# Editing a nanobody against casein kinase II subunit alpha

The target was casein kinase II subunit alpha, the catalytic subunit of a eukaryotic serine/threonine kinase. The site lay mostly on β-strands, with hydrophobic side chains among charged ones.

Target sequence: NSQRPKEYWDYEALDIEWGEQDGYEVLRKVGKGKYSEVFEGLRTGSEERCVIKILKPVRKKKIKREIKILQNLYGGPNIIKLLDVVRDDDSKTPSLIFEYVNNTDFRVLYPTLSDYDIRYYIFELLKALDFSHSRGIMHRDVKPHNIMIDHEKRQLRLIDWGLAEFYHPRMEYNVRVASRLVPQALEVGCH

Starting nanobody (VHH): QVQLQESGGGLVQPGGSLRLSCAASGFTFSKRNMYWVRQAPEKGLEWVSTITRNGSLIYYKESVKGRFTVSRDNAKNTLYLQMNSLKPEDAAQYYCATGLPGIRIIAFGYRGQGTQVTVSS

The predicted pose of the binder on its target:
């Protein structure tokens, strides 16, 4: 990041280009976190599925950080794609629109995986992490809940970049966090 | 103006049943997905059920699946929630909601006054 323009990592300066919230419809709730609620949805007028992450009230820079990171990583291997950013005109509540992944709960899926499948998905996860690190970004929350797998399509996506940070030379915990994440990912996948 | 009026709440014993109704006006009911949400004291709004505009897709929160049935009557602009086998944890203020336009239901900006469901032994 020290070799990139300030615009790349200066997320507080991000000017969000809000899309049209009328373009999306909620179908069902699929998740809840301290900072968000996650729903399966549809694009209005089509039957294309998407994921809608509604952000609870948080500091503006946390919202901008997540959006900037997702924009900077867009198109990276196995990185969840941010398709749109919308807000409710009345409450100003922002929502992030992601590509849909037909995920099977890891508690159901993982016991069924062969040794080959495990090695395959660990390799796919490492592609996402390697790409993210090459772009100066650390996920910081790699765990089974944040790894979406559509096993029929053999597709993996690393999701929930809300704790992700830009890597800076003087952030000492960056090195320690990165080295701990790699062993944990390998341990989850060894079975 | 969007108007939603819930009714049918009340006091029941565990295992009892209630049927909630929601009368809608001020928008084209048949073109809108409809939702039931609820709020227990000191908790945020909780999504309960979705029924799409033509009734073709119906979804439930896992804890109510098999006990609750959502339906709609587009000719009468009315949404229903049949609640069977009620549990104390189902006690809440129940609201119907619509997403006008798009995903505004997620913020629950278009909901009625609610109807109280109380479950006590």

All structures and binding effects described here were predicted by computation, not measured. Numbering is sequential along each chain and follows no antibody scheme.

Initially, the binder's Tyr35 and Thr50 hydrogen-bonded to the backbone of target Val26 and Leu27, respectively. Its Arg53 and Arg104 paired with target Glu25 and Asp88, while CDR3 supplied hydrophobic packing. Each trial edited the best design so far, called the template.

## Trial 1: p.Thr50Val + p.Tyr59Glu

Predicted affinity fell sharply with p.Thr50Val + p.Tyr59Glu in CDR2. Binder Thr50 had hydrogen-bonded to target Leu27, and Tyr59 had rested against target Leu27 and Arg28. The variant could not be placed reliably. Valine lacks the hydroxyl and glutamate the ring, so either loss could have mattered.

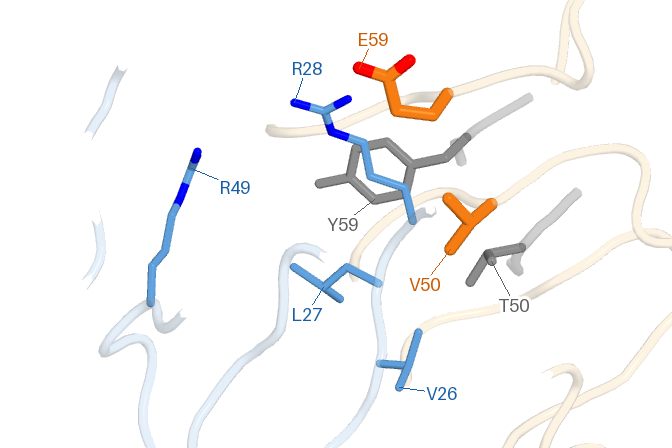
Edits p.Thr50Val + p.Tyr59Glu, with old side chains gray, new ones orange, and target Val26, Leu27, Arg28 and Arg49 blue. In every panel, a dashed line is a polar contact in that particular model; some don't hold up in repeat predictions, and the text doesn't count them.

## Trial 2: p.Tyr59Asp + p.Ile106Leu

The calculation strongly disfavored p.Tyr59Asp + p.Ile106Leu, and no trustworthy pose emerged. Besides removing the same ring, the pair reshaped a CDR3 side chain that had touched target Val26, Phe39 and Ile54. The two effects could not be separated.

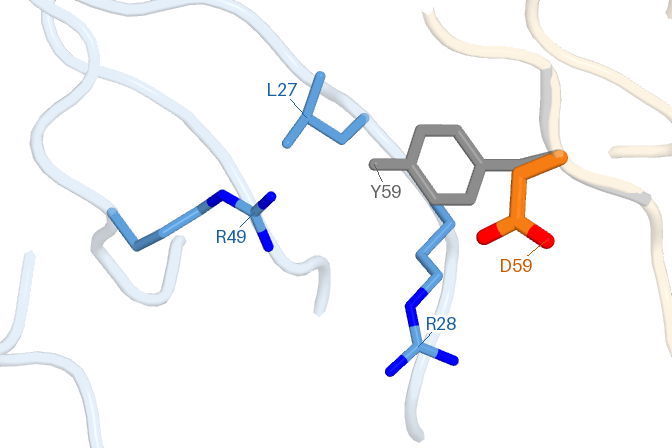
Edit p.Tyr59Asp, overlaid on the earlier pose, with target Leu27, Arg28 and Arg49.

## Trial 3: p.Ile103Leu

With p.Ile103Leu in CDR3, computed binding went down steeply. The isoleucine had fitted against target Gln21, Val26 and Ile52, whereas the variant's placement was uncertain. Since leucine is similarly hydrophobic, shape probably mattered in this pose.

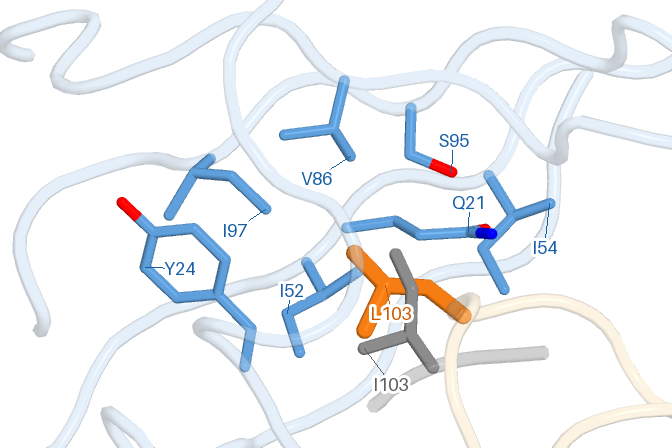
Edit p.Ile103Leu amid target Gln21, Tyr24, Ile52 and Ile54.

## Trial 4: p.Ala107Asn

The CDR3 edit p.Ala107Asn was expected to reduce affinity. The alanine had made no persistent target contact and the variant lacked a dependable pose, so contacts did not explain the loss.

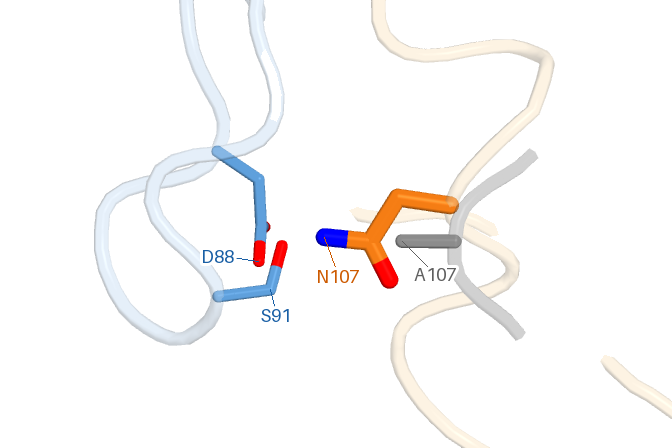
Edit p.Ala107Asn, overlaid on the earlier pose, with target Asp88 and Ser91.

## Trial 5: p.Asn33Ile

Predicted affinity rose with p.Asn33Ile in CDR1, and this variant became the template. The asparagine had hydrogen-bonded to target Glu25; isoleucine lay against that residue instead. The pose shifted, and binder Ser56 and Tyr59 gained hydrogen bonds to target Glu47 and Glu40, respectively. Binder Trp47 left target Lys29, and binder Ile106 left target Val26 and Phe39. The benefit may have come from this reseating as much as from local packing.

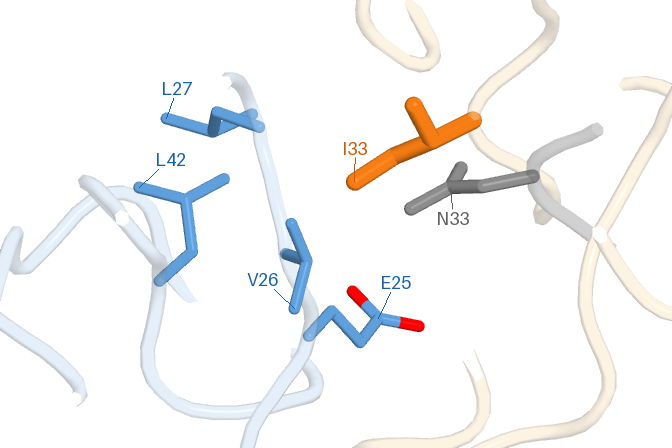
Edit p.Asn33Ile beside target Glu25, Val26, Leu27 and Leu42.

## Trial 6: p.Pro101Ser

Computed binding was essentially unchanged by p.Pro101Ser in CDR3, which was not kept. Proline had only grazed target Asp22, whereas serine hydrogen-bonded to it. Binder Arg53 and Arg104 gained salt bridges to target Glu47 and Asp90, while binder Ser56 lost its hydrogen bond. The new polar contacts may merely have repaid the cost of displacing water.

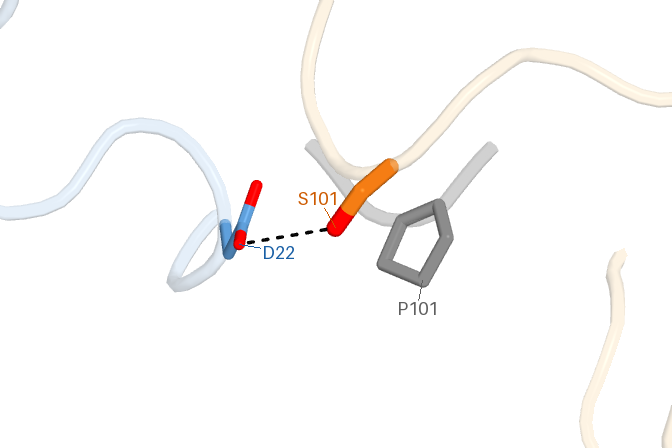
Edit p.Pro101Ser with target Asp22.

## Trial 7: p.Arg53Gln

The CDR2 edit p.Arg53Gln decreased predicted affinity. A salt bridge to target Glu25 gave way to a glancing contact, suggesting that a neutral amide could not replace the positive charge beside this carboxylate.

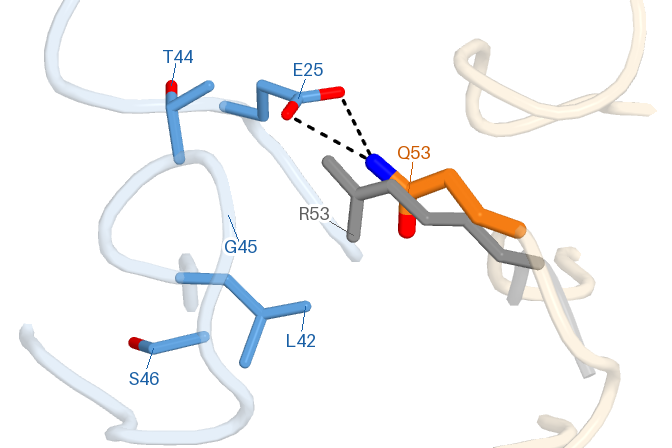
Edit p.Arg53Gln near target Glu25, Leu42 and Thr44.

## Trial 8: p.Gly102Arg

Predicted affinity held about level with p.Gly102Arg in CDR3, so the template stayed. Glycine's main-chain hydrogen bond to the backbone of target Tyr24 was exchanged for a salt bridge to target Asp88, apparently an even trade. Target Glu47 again switched from binder Ser56 to Arg53.

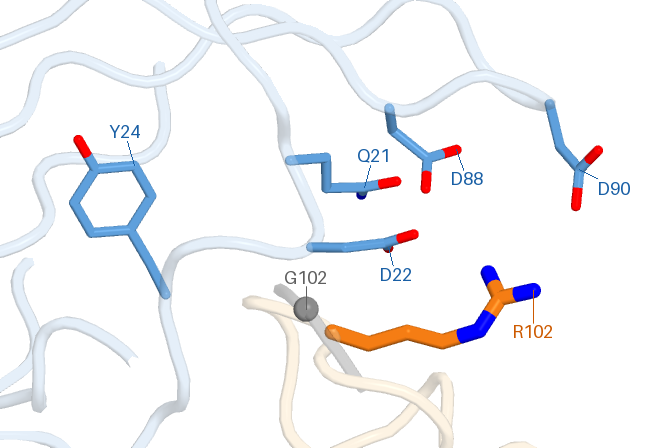
Edit p.Gly102Arg with target Gln21, Asp22, Tyr24, Asp88 and Asp90.

## Trial 9: p.Tyr35Asn + p.Arg104His

The pair p.Tyr35Asn + p.Arg104His was expected to reduce affinity greatly. Binder Tyr35, in CDR1, had reached the backbone of target Val26, and Arg104, in CDR3, had paired with target Asp88. No convincing pose was found. Asparagine's shorter reach, histidine's mostly neutral ring, or both may have been responsible.

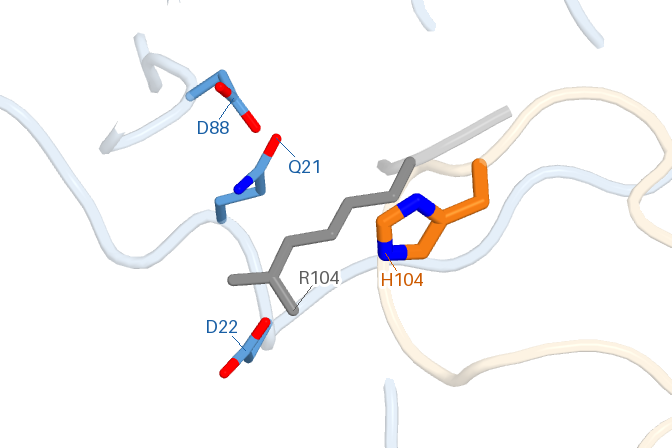
Edit p.Arg104His with target Gln21, Asp22 and Asp88.

## Trial 10: p.Tyr35Val + p.Tyr59Thr

Computed binding went far down with p.Tyr35Val + p.Tyr59Thr. Binder Tyr35 had bonded to the target backbone, and Tyr59 had covered target Leu27, Arg28 and Glu40. The smaller replacements probably could not span those distances, although the pose was too uncertain to tell.

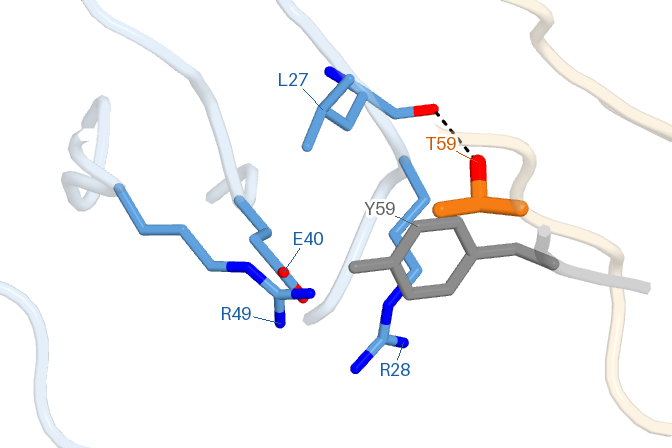
Edit p.Tyr59Thr with target Leu27, Arg28, Glu40 and Arg49.

## Trial 11: p.Asn54Asp

The calculation favored p.Asn54Asp in CDR2, and it joined the template. Asparagine had brushed target Glu47, while aspartate made no lasting target contact. Binder Arg53 gained a salt bridge to Glu47 as binder Ser56 let go. That exchange had brought no benefit in trials 6 and 8, so the contacts left this gain unexplained.

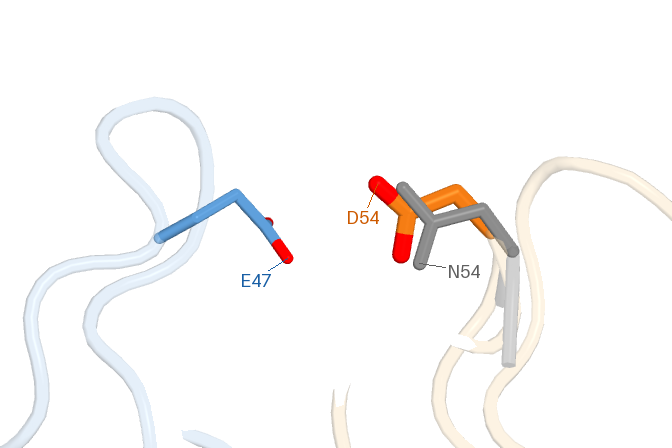
Edit p.Asn54Asp with target Glu47.

## Trial 12: p.Pro101Ser + p.Ile103Tyr

Predicted affinity fell with p.Pro101Ser + p.Ile103Tyr. In a shifted pose, binder residue 101 moved from target Asp22 to Val26. The tyrosine found no stable partner, whereas isoleucine had contacted target Gln21, Tyr24, Ile52 and Ile54. Losing that packing was a plausible cause, as the serine edit alone had been neutral, albeit on an earlier template.

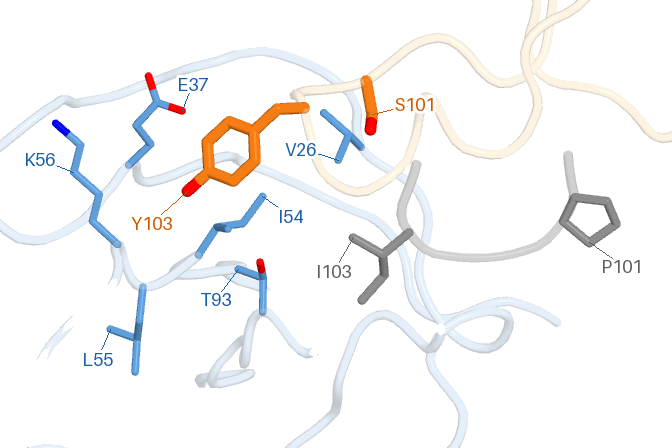
Edits p.Pro101Ser + p.Ile103Tyr, with the old binder overlaid on the new pose, near target Val26, Ile54 and Thr93.

## Trial 13: p.Gly102Leu

The edit p.Gly102Leu left computed binding about the same and was not retained. In place of glycine's backbone hydrogen bond, leucine nestled against target Gln21, Tyr24 and Ile52. Binder Ile103 gave up the latter two for target Asp88 and Thr93, so one hydrophobic side chain seemed simply to displace another.

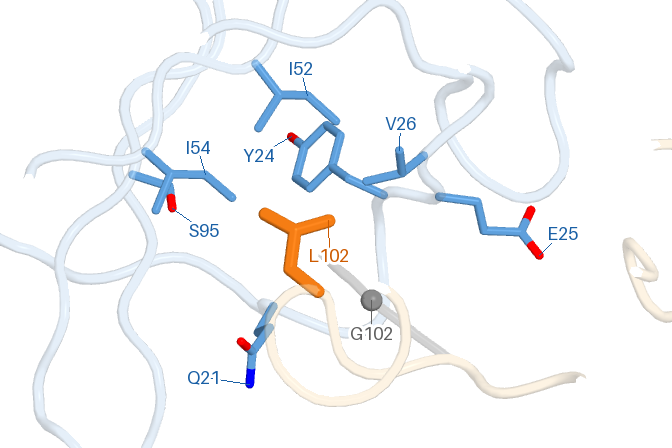
Edit p.Gly102Leu, with the old binder overlaid on the new pose, near target Gln21, Tyr24 and Ile52.

## Trial 14: p.Ile33Leu + p.Arg53Gly

Predicted affinity decreased sharply with p.Ile33Leu + p.Arg53Gly. Leucine still lay against target Glu25, but glycine forfeited the salt bridges to target Glu25 and Glu47. The pose moved, and binder Tyr59 lost target Glu40. An important role for the arginine would agree with trial 7, although the leucine may also have contributed.

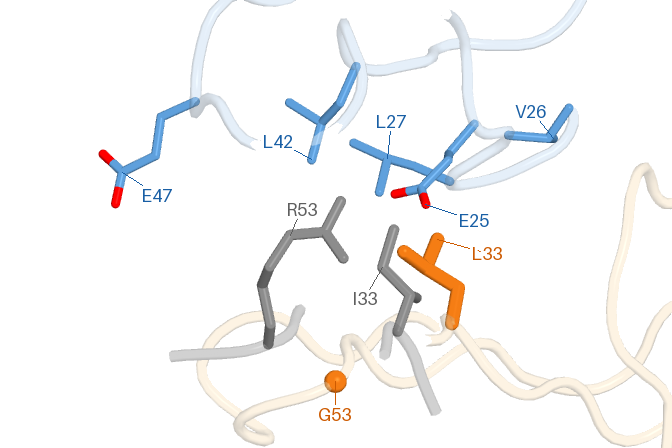
Edits p.Ile33Leu + p.Arg53Gly with target Glu25, Leu27, Leu42 and Glu47.

## Trial 15: p.Tyr59Phe + p.Ile103Tyr

The pair p.Tyr59Phe + p.Ile103Tyr was expected to enhance affinity, and both edits entered the template. Phenylalanine kept the ring against target Leu27 and Arg28 but lost Glu40. In a shifted pose, binder Tyr103 lay against target Gln21, Arg87 and Asp88. It hydrogen-bonded to target Ser95, to the Thr93 backbone and, through its own backbone, to Asp22. The backbones of binder Gly102 and Arg104 gained bonds to target Gln21 and Asp22.

Tyrosine's ring and hydroxyl plausibly suited this more polar surface. However, the same residue had found no partner in trial 12, so its fit appeared to depend on context, and neither edit could take sole credit.

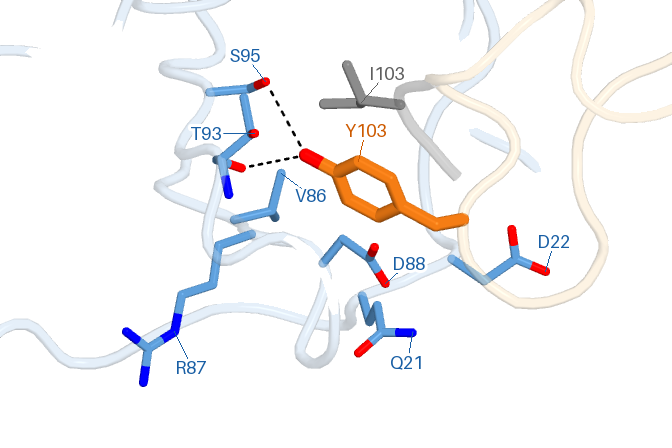
Edit p.Ile103Tyr, with the old binder overlaid on the new pose, near target Gln21, Asp22, Arg87, Asp88, Thr93 and Ser95.

## Trial 16: p.Ile105Phe

Computed binding went down with p.Ile105Phe in CDR3. Phenylalanine retained isoleucine's contacts with target Tyr24, Ile52 and Ile54 and added Gln21, Val26, Val86 and Ser95. Yet binder Gly102 and Tyr103 lost their backbone bonds to target Gln21 and Asp22. The larger ring probably crowded its neighbors in the loop.

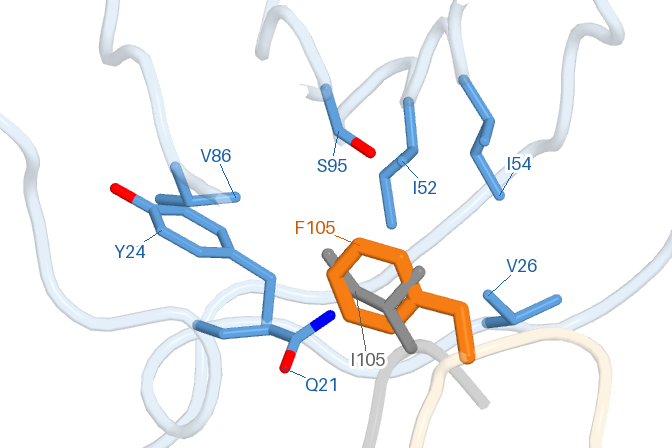
Edit p.Ile105Phe amid target Gln21, Tyr24, Ile52, Ile54 and Val86.

## Trial 17: p.Gly102Ile

The edit p.Gly102Ile was disfavored by the calculation. Glycine's backbone bond to target Gln21 was replaced by packing against target Tyr24, Ile52 and Ile54. The pose shifted, and despite new contacts elsewhere, binder Tyr103 and Arg104 lost their backbone bonds to target Asp22. Arginine and leucine had been tolerated here earlier, so β-branching or the loop's new seating may have been the obstacle.

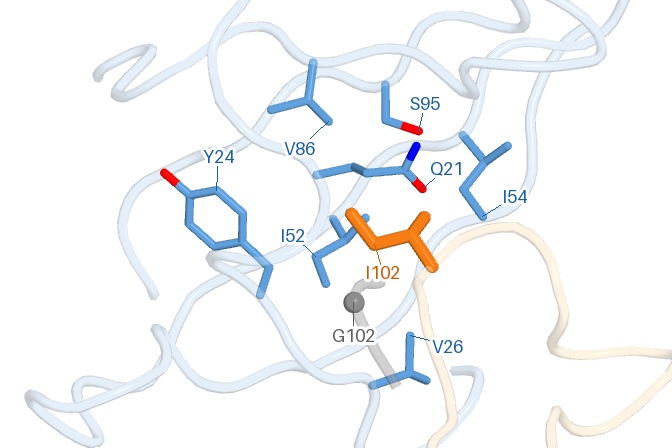
Edit p.Gly102Ile, with the old binder overlaid on the new pose, near target Gln21, Tyr24, Ile52 and Ile54.

## The final design

The best design came from trial 15 and carried p.Asn33Ile + p.Asn54Asp + p.Tyr59Phe + p.Ile103Tyr. Its predicted affinity was far above that of the starting nanobody, and its interface was modelled with moderate confidence.

Final sequence: QVQLQESGGGLVQPGGSLRLSCAASGFTFSKRIMYWVRQAPEKGLEWVSTITRDGSLIFYKESVKGRFTVSRDNAKNTLYLQMNSLKPEDAAQYYCATGLPGYRIIAFGYRGQGTQVTVSS

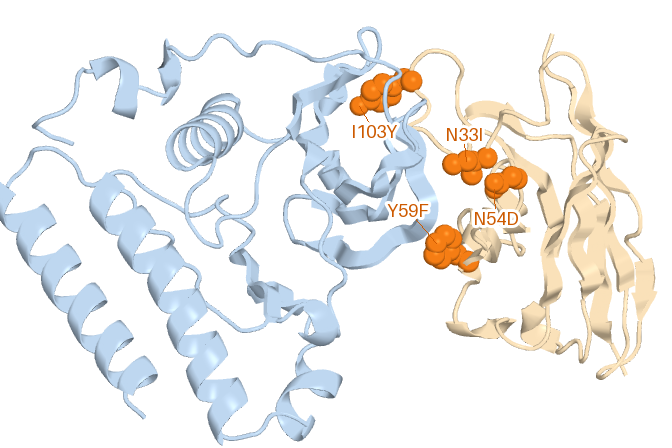
The final complex, with the target pale blue, the binder pale orange and side chains that differ from the start as orange spheres.

## What this target wants from a binder

Along the target's Glu25–Arg28 strand, the predictions favored binder Ile33 against Glu25 and a positive Arg53 bridging target Glu25 and Glu47. They also favored an aromatic ring at binder position 59 over target Leu27 and Arg28, with framework Trp47 also against Arg28. Binder Tyr35 and Thr50 supplied hydrogen bonds to the strand's backbone, though neither was edited alone. Binder Asp54 helped for reasons that remained unclear.

In CDR3, the favored arrangement placed the backbone of Gly102, Tyr103 and Arg104 against target Gln21 and Asp22. Binder Tyr103, introduced together with Phe59, reached target Thr93 and Ser95. Binder Arg104 paired with target Asp22 and Glu25, and binder Ile105 covered the hydrophobic patch of target Tyr24, Ile52 and Ile54.

The predictions argued against removing the binder's charge at 53, against combinations that stripped the rings from 35 or 59, and against CDR3 bulk that gained packing at the expense of the backbone bonds to target Gln21 and Asp22.